# Designing a minibinder against a Planktothrix DUF3102 protein

A phenylalanine at the end of a helix marks the binding site on this target, a DUF3102 domain-containing protein from Planktothrix sp. Beside it runs a strip of aliphatic side chains with polar edges. All structures and binding outcomes here are computed predictions, not measurements.

Target sequence: AMLDNVAVAELTTASRKATSLANPFAVEGLDKDTFYGSLPPKKAGQLKDLELDTVQSVANDIKLKIKIGRNLIQAKKLLKHGEFVNWLKICFAWSEDTANNQMQLARAFENNPNIAKFKPT

Starting binder, a 64-residue helical minibinder: SIAEYIYKQFMKMLKSGYPALALESAFQYLAQLFLEGKMSSKEASKLLDKYFEIHEKYVEELKQ

Predicted structure:
């Protein structure tokens, strides 16, 4: 869960220093083709479609996280500090810390034109 | 450079069959570099756009 994302980032950094020997996410010994091949063809096909859709959903989730942060930054500009905190609790039941984390992610990528045009259906 | 390192790690994960991990890892690492003051938002945005494009092409090739 939460360790997966942080662990990957730290392992990527540590891999640069430690020559990648201890990277658990580089377990390329896990053979995807063998796994799917062990299943009935129809089930394997369904799982491959779900895998593809999940991969696409991860990309969309990143875009939405950035969009949420951008919305919060704009809302904060419209409100005074105490008003912003109240708005977060009234509308979303979110803490200021949660909102700050989301806004920080948006600030990192504020010049990304593809994210700025993303409209979820 | 840092950009070259991230690209190599992203492509390694992608080619190993982990496109979701590749994209999420690049996203989190770029955000971390920005927060640490080691990368501007202009460069982080440019690189993330590039990784989205590569990821999209990879996913599209899998559909074929």
């Amino acid at each position: 869960a939460m360790l997966d994302n942080v662990a990957v980032a730290e392992l990527t950094t540590a891999s640069r220093k430690a020559t990648s020997l201890a990277n658990p996410f580089a377990v390329e010994g896990l053979d995807k083709d063998t796994f799917y091949g062990s299943l009935p063809p129809k089930k394997a096909g369904q799982l491959k479609d779900l895998e593809l859709d999940t991969v696409q959903s991860v990309a969309n989730d990143i875009k939405l996280k950035i969009k949420i942060g951008r919305n919060l930054i704009q809302a904060k500009k419209l409100l005074k500090h105490g008003e912003f905190v109240n708005w977060l609790k009234i509308c979303f039941a979110w803490s200021e810390d949660t909102a700050n984390n989301q806004m920080q992610l948006a600030r990192a990528f504020e010049n990304n034109p593809n994210i700025a045009k993303f409209k979820p259906t | 450079s840092i950009a070259e390192y991230i690209y190599k790690q992203f492509m390694k994960m992608l080619k190993s069959g982990y496109p979701a991990l590749a994209l999420e890892s690049a996203f989190q690492y770029l955000a971390q570099l920005f927060l640490e003051g080691k990368m501007s938002s202009k460069e982080a945005s440019k690189l993330l756009d590039k990784y989205f494009e590569i990821h999209e092409k990879y996913v599209e090739e899998l559909k074929q």

Substitutions are always in the binder, and the residues they touch are the target's. Each variant is built on and compared with the current lead, initially the starting binder.

## 1. Lys42Glu and Asp49Asn

Lys42 grazes target Asn111, while Asp49 hydrogen-bonds to Asn112 and Asn114. What happens when both charges change?

The pair is predicted to be neutral, and the lead stays. Glu42 rests against Asn111, and Asn49 bonds only to Asn112. This polar edge seems not to need a charge at binder position 49.

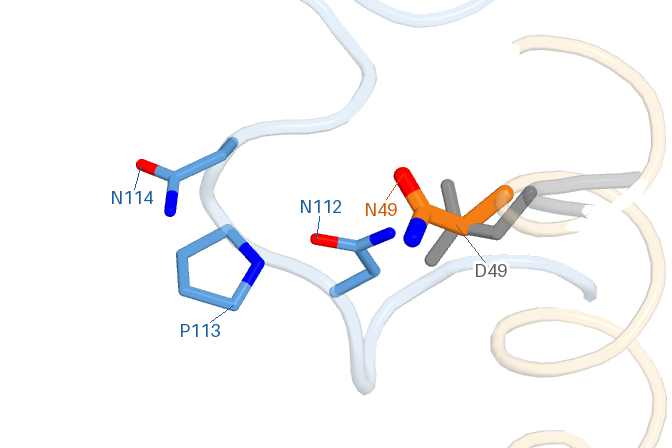
Asp49Asn near Asn112 and Asn114, with the old side chain gray, the new one orange and target residues blue. Here and below, any dashes link polar atoms that lie close in one sampled model; some don't hold up in repeat predictions, and the text doesn't count them.

## 2. Phe27Leu and Lys42His

Phe27, in the binder's second helix, lies against target Ile62, Ile66, Leu105 and Phe109; Lys42 brushes Asn111. How do leucine and histidine compare?

Predicted affinity falls. The pose shifts and Leu27 misses Ile66, while His42 remains peripheral. Leucine probably underfills this hydrophobic patch.

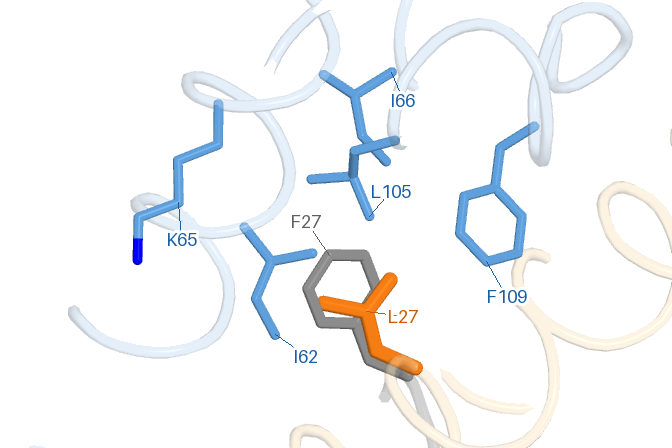
Phe27Leu with target Ile62, Ile66, Leu105 and Phe109.

## 3. Leu48His and Lys63Arg

In the binder's third helix, Leu48 contacts target Phe109 and Lys63 just reaches Leu52. What do these substitutions do?

The variant ranks lower. In a shifted pose, His48 keeps Phe109 and hydrogen-bonds to Asn112, and Arg63 leans on Leu52. Placing a polar ring beside Phe109 may cost more than the bond repays.

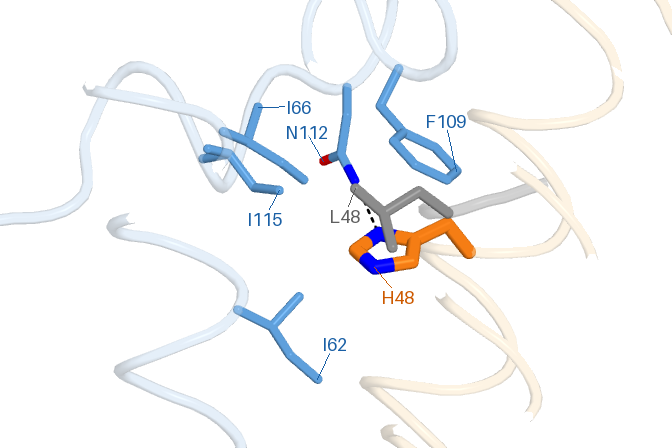
Leu48His with target Phe109, Asn112 and Ile115.

## 4. Tyr18Ile and Phe27Ile

The loop residue Tyr18 skims target Phe25, Val27 and Leu30, and Phe27 covers the hydrophobic patch. How does isoleucine fare at both positions?

The result is a predicted loss. Ile18 has no lasting contact, and Ile27 keeps only Ile62 and Phe109. Like leucine, it seems too small to replace the ring.

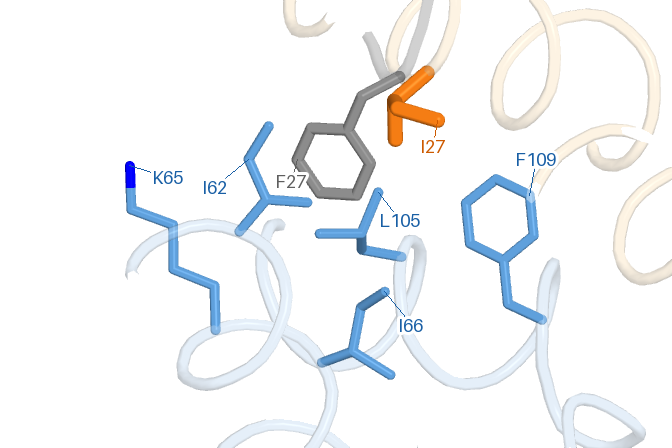
Phe27Ile with target Ile62, Ile66, Leu105 and Phe109.

## 5. Lys12Tyr and Ala44Gln

Lys12, in the first helix, has no stable partner, while Ala44 sits against target Phe109. What is the effect of larger side chains?

Predicted affinity falls sharply. Tyr12 reaches Ala18 and Ala22 and Gln44 still meets Phe109, but the binder moves. Glutamine may crowd a space suited to a methyl group, though the tyrosine could also be responsible.

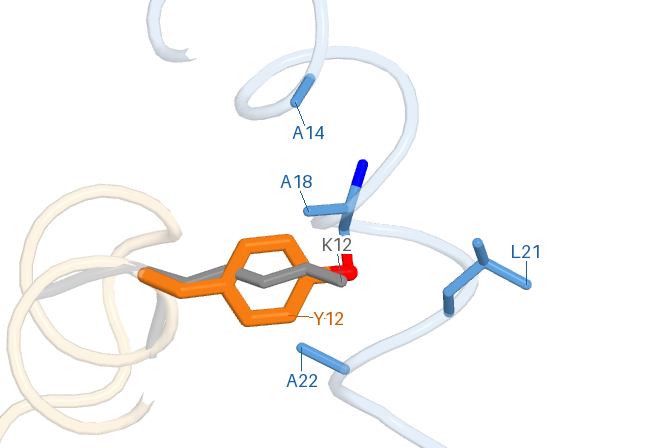
Lys12Tyr near target Ala18 and Ala22, with the old binder laid onto the new pose.

## 6. Ala20Leu and Lys63Ala

Ala20 nestles against target Val55 and Val58, and Lys63 has only a glancing contact with Leu52. What follows from enlarging one and trimming the other?

The variant ranks far lower. Both positions keep their partners, but the pose changes. Leucine plausibly holds the binder's second helix away from the valines.

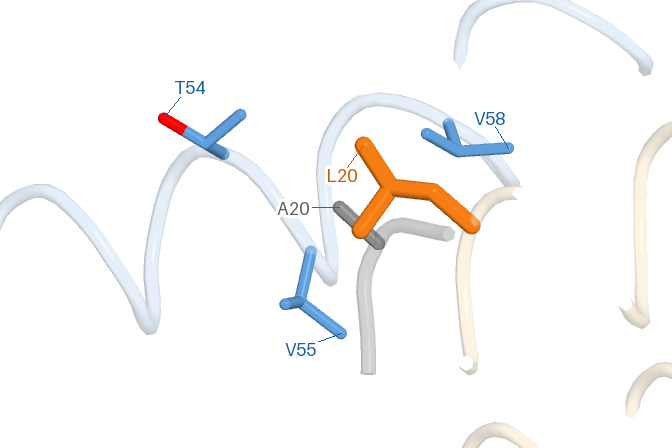
Ala20Leu with target Val55 and Val58.

## 7. Glu24Gln and His55Phe

Glu24 lightly touches target Val58, Ile62 and Lys65, and His55 rests on Val55. How do an amide and a nonpolar ring perform?

Predicted affinity is about the same, so neither is kept. As the pose adjusts, Gln24 leaves Lys65, Phe55 adds Ala59, and binder Glu56 forms a salt bridge with target Lys63. Added contacts need not improve a design.

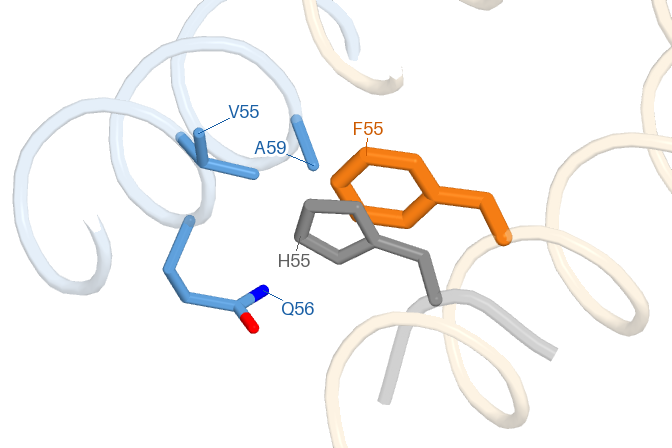
His55Phe with target Val55, Gln56 and Ala59.

## 8. Ala31Glu and Phe52His

Ala31 faces target Phe109, and Phe52 spans Ala59, Ile62, Lys63 and Ile115. What happens when both become polar?

The pair is predicted to be strongly deleterious, and no reliable complex emerges. Burying a carboxylate against Phe109 is probably costly, and histidine is less hydrophobic than phenylalanine; either could account for it.

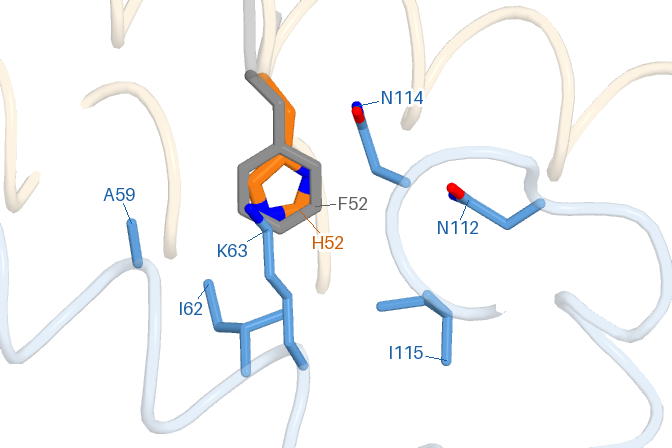
Phe52His with target Ala59, Ile62, Lys63 and Ile115.

## 9. Glu24Gln and Leu48Val

Glu24 borders target Val58, Ile62 and Lys65, and Leu48 lies on Phe109. What does this pairing give?

Predicted affinity is lower. The binder shifts, with Gln24 against Val58 and Val48 still on Phe109. Since Glu24Gln appears in the neutral variant 7, suspicion falls on valine, which is shorter than leucine and less suited to a helix.

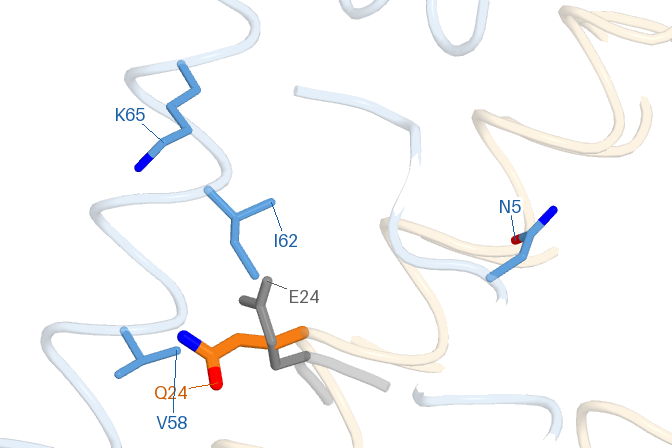
Glu24Gln with target Val58, Ile62 and Lys65.

## 10. Ser41Glu and Ala44Leu

Ser41 touches target Ala108 and hydrogen-bonds to Asn111, with Ala44 close by on Phe109. How does the site respond to added bulk?

The predicted loss is large, with no dependable pose. The binder's third helix closely approaches the end of a target helix here, probably leaving little room. Both larger residues tried at position 44 accompany steep declines, though neither is tested alone.

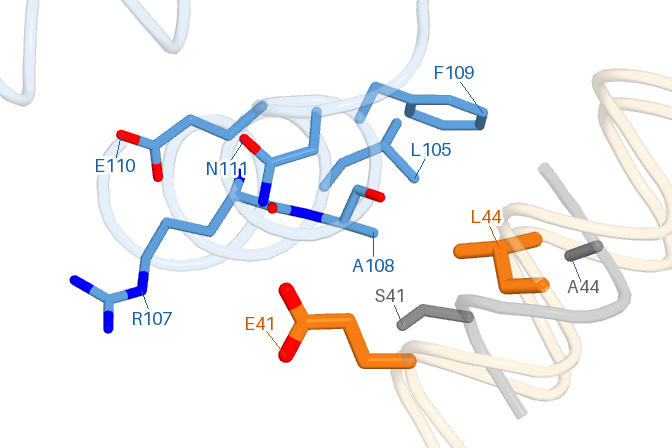
Ser41Glu and Ala44Leu with target Ala108, Phe109 and Asn111.

## 11. Gln9Met and Ala20Pro

Gln9 makes no persistent contact, while Ala20 meets target Val55 and Val58. What do methionine and proline bring?

The variant ranks lower. Met9 finds Leu11, Ala14 and Ser15 in a new pose, but Pro20 loses Val58, and binder Gly17 loses its backbone hydrogen bond to target Lys32. Proline may disturb how the start of the second helix sits.

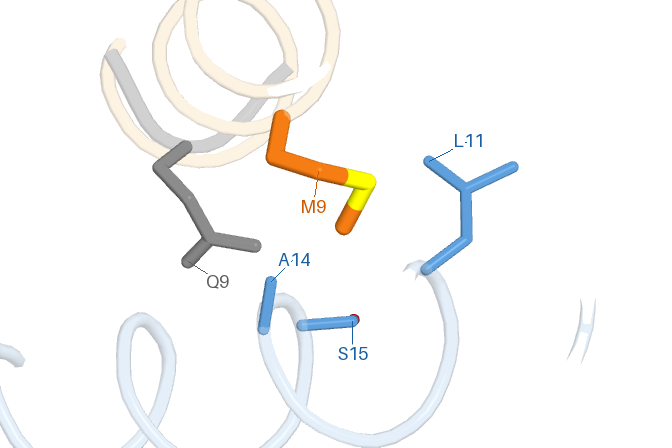
Gln9Met near target Leu11, Ala14 and Ser15, with the old binder laid onto the new pose.

## 12. Asp49Ser and Leu62Ala

Asp49 bonds to target Asn112 and Asn114, and Leu62 contacts Leu52. What comes of shortening both?

Predicted affinity rises, and this variant becomes the current lead. Ser49 keeps the Asn112 bond, and Ala62 still meets Leu52. Binder Lys42 now rests on target Asn111, Leu48 reaches Ile115, and His55 bonds to the Val55 backbone. Smaller side chains may let the third helix settle, but their contributions cannot be separated.

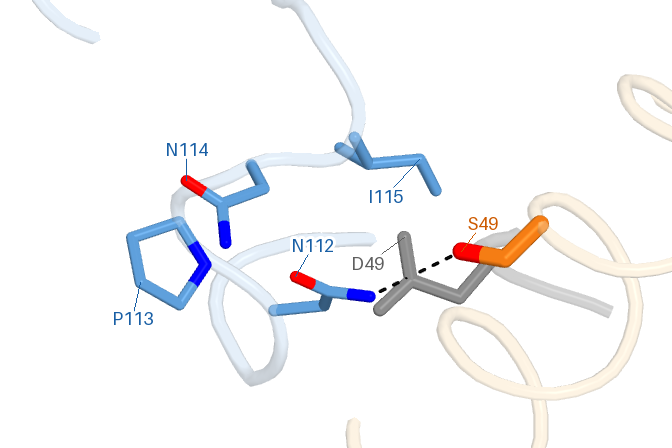
Asp49Ser with target Asn112, Asn114 and Ile115.

## 13. Tyr7Asp and Gln9Glu

In the current lead, Tyr7 has no regular partner and Gln9 touches target Phe25. What do two acids in the first helix do?

The pair is predicted to be beneficial and is carried forward. Neither acid holds a contact, and in the shifted pose binder Met13 and Tyr18 release target Val27. The contacts do not explain the gain.

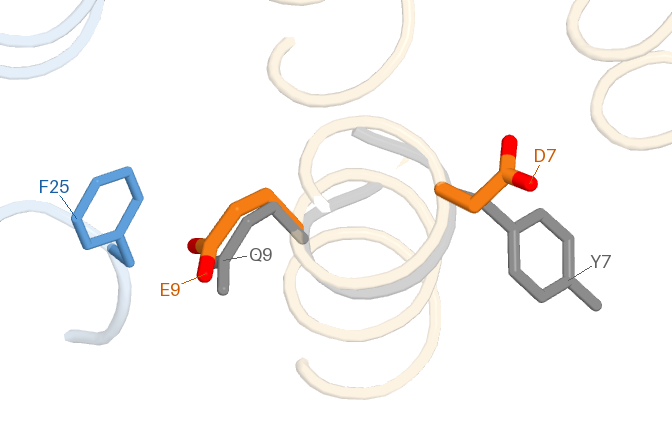
Gln9Glu and Tyr7Asp with target Phe25, the old binder laid onto the new pose.

## 14. Gly17Tyr and Leu23Val

The backbone of Gly17 hydrogen-bonds to target Lys32, and Leu23 covers Ala59 and Ile62. How do these substitutions fare?

Predicted affinity is much lower. The binder moves, Tyr17 lies against Lys32 without the bond, and Val23 loses Ala59. The loop may need glycine's flexibility, the hydrophobic strip may need leucine's reach, or both.

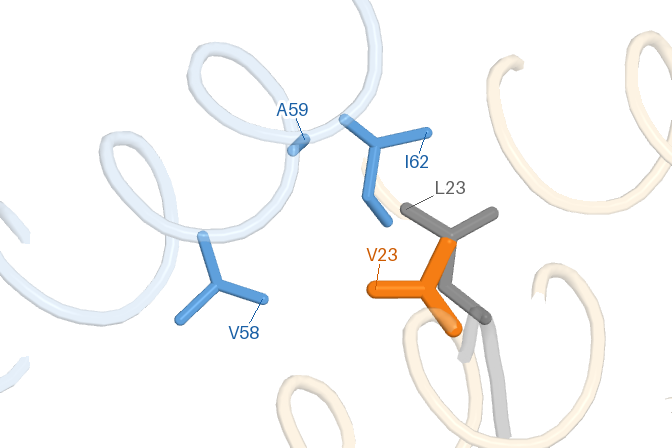
Leu23Val with target Val58, Ala59 and Ile62.

## 15. Phe27Lys and Gln28Ser

Phe27 contacts target Ile62, Ile66, Leu105 and Phe109, whereas Gln28 has no fixed partner. What happens with lysine and serine?

The variant ranks far lower and yields no trustworthy pose. Lysine is the likelier cause, since it would bury a charge among nonpolar side chains.

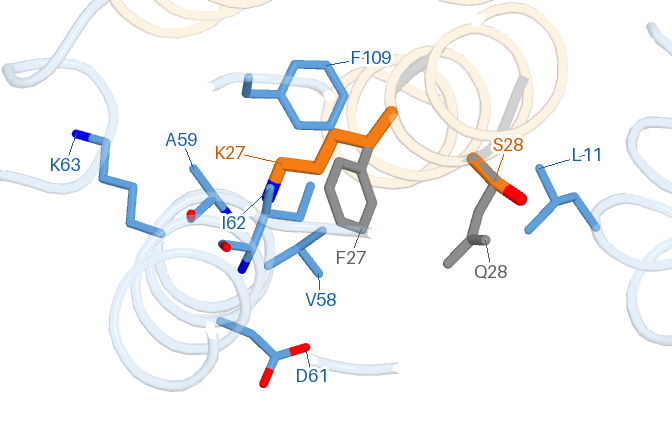
Phe27Lys and Gln28Ser near target Ile62 and Phe109, with the variant laid onto the earlier design's pose.

## 16. Leu21Ala and Leu35Lys

Leu21 has no consistent target contact, and Leu35 leans on Gln104. What follows when both leucines go?

The outcome is a predicted gain, making this the current lead. Ala21 also lacks a partner, and Lys35 only brushes Gln104. Removing exposed hydrophobic surface may help, but no new contact accounts for the result.

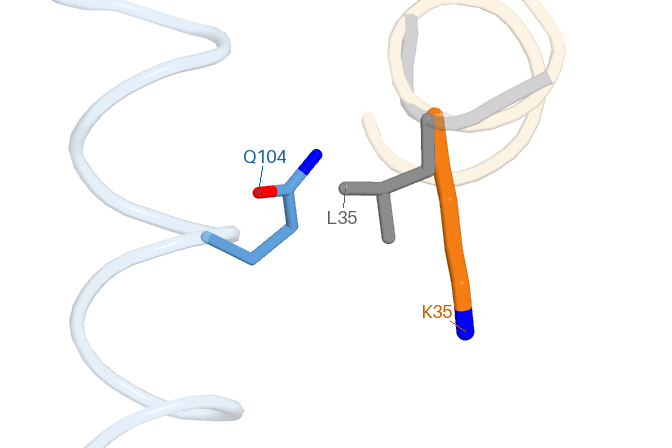
Leu35Lys with target Gln104.

## 17. Tyr18Glu and Ala20Leu

Tyr18 now grazes target Gly29 and Leu30, and Ala20 remains on Val55 and Val58. How does this combination do?

It is predicted to be strongly deleterious, and the binder finds no convincing placement. Leucine at position 20 again accompanies a large decline, suggesting crowding, although Glu18 may contribute.

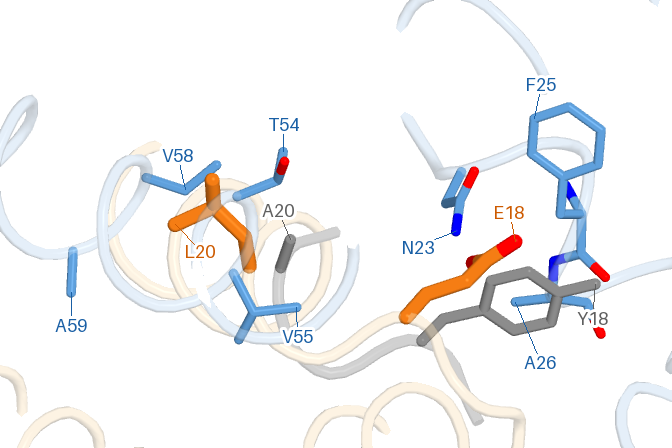
Tyr18Glu and Ala20Leu near target Phe25, Val55 and Val58, with the variant laid onto the earlier design's pose.

## 18. Ala20Val and Glu24Phe

Ala20 touches target Val55 and Val58, while Glu24 now lies near the like-charged Asp61. What do two hydrophobic replacements do?

Predicted affinity falls. Val20 keeps both valines, and Phe24 removes the charge and contacts Ile62. Every replacement of Ala20 comes with a loss, so even valine may be too bulky.

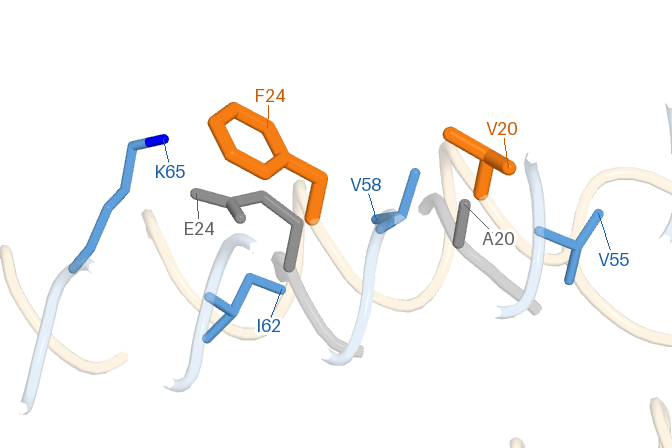
Ala20Val and Glu24Phe with target Val55, Val58 and Ile62.

## 19. Ala62Ile and Lys63Arg

Near the binder's C-terminus, Ala62 meets target Leu52 and Lys63 skims it. What is the effect of enlarging both?

The pair is predicted to be neutral and is not kept. Both new side chains contact Leu52, while binder Ser45 loses its packing against Phe109 and its bond to the Asn111 backbone. These changes may offset each other.

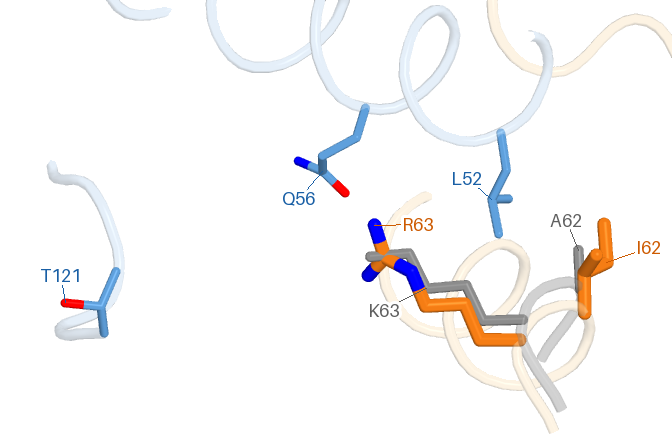
Ala62Ile and Lys63Arg with target Leu52 and Gln56.

## What the target wants from a binder

The best design is variant 16, carrying Tyr7Asp, Gln9Glu, Leu21Ala, Leu35Lys, Asp49Ser and Leu62Ala. It ranks far higher than the start, and its predicted interface is confident.

Final sequence: SIAEYIDKEFMKMLKSGYPAAALESAFQYLAQLFKEGKMSSKEASKLLSKYFEIHEKYVEEAKQ

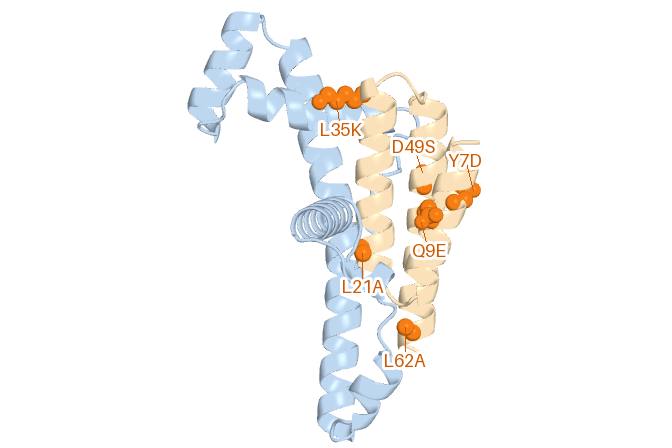
The final complex, with the target pale blue, the binder pale orange and side chains that differ from the start as orange spheres.

The predictions favor a nonpolar surround for target Phe109, supplied by binder Phe27, Leu30, Ala31, Ala44 and Leu48. Along the neighboring strip, they favor a large aromatic ring at binder position 27, with Leu23 and Phe52 covering target Ala59 and Ile62. Because substitutions come in pairs, these individual preferences are inferences.

Close approaches appear to need small binder residues: Ala20 against target Val55 and Val58, Ala44 against Phe109, and Gly17 beside Lys32. At the polar edge, binder Ser41 and Ser45 bond to the target backbone around Phe109, and Ser49 bonds to Asn112. Binder positions 35 and 62 seem more accommodating.

The predictions argue against added bulk at binder positions 20, 41 and 44, shorter side chains at 23, 27 and 48, and polar or charged groups at 27, 31, 48 and 52.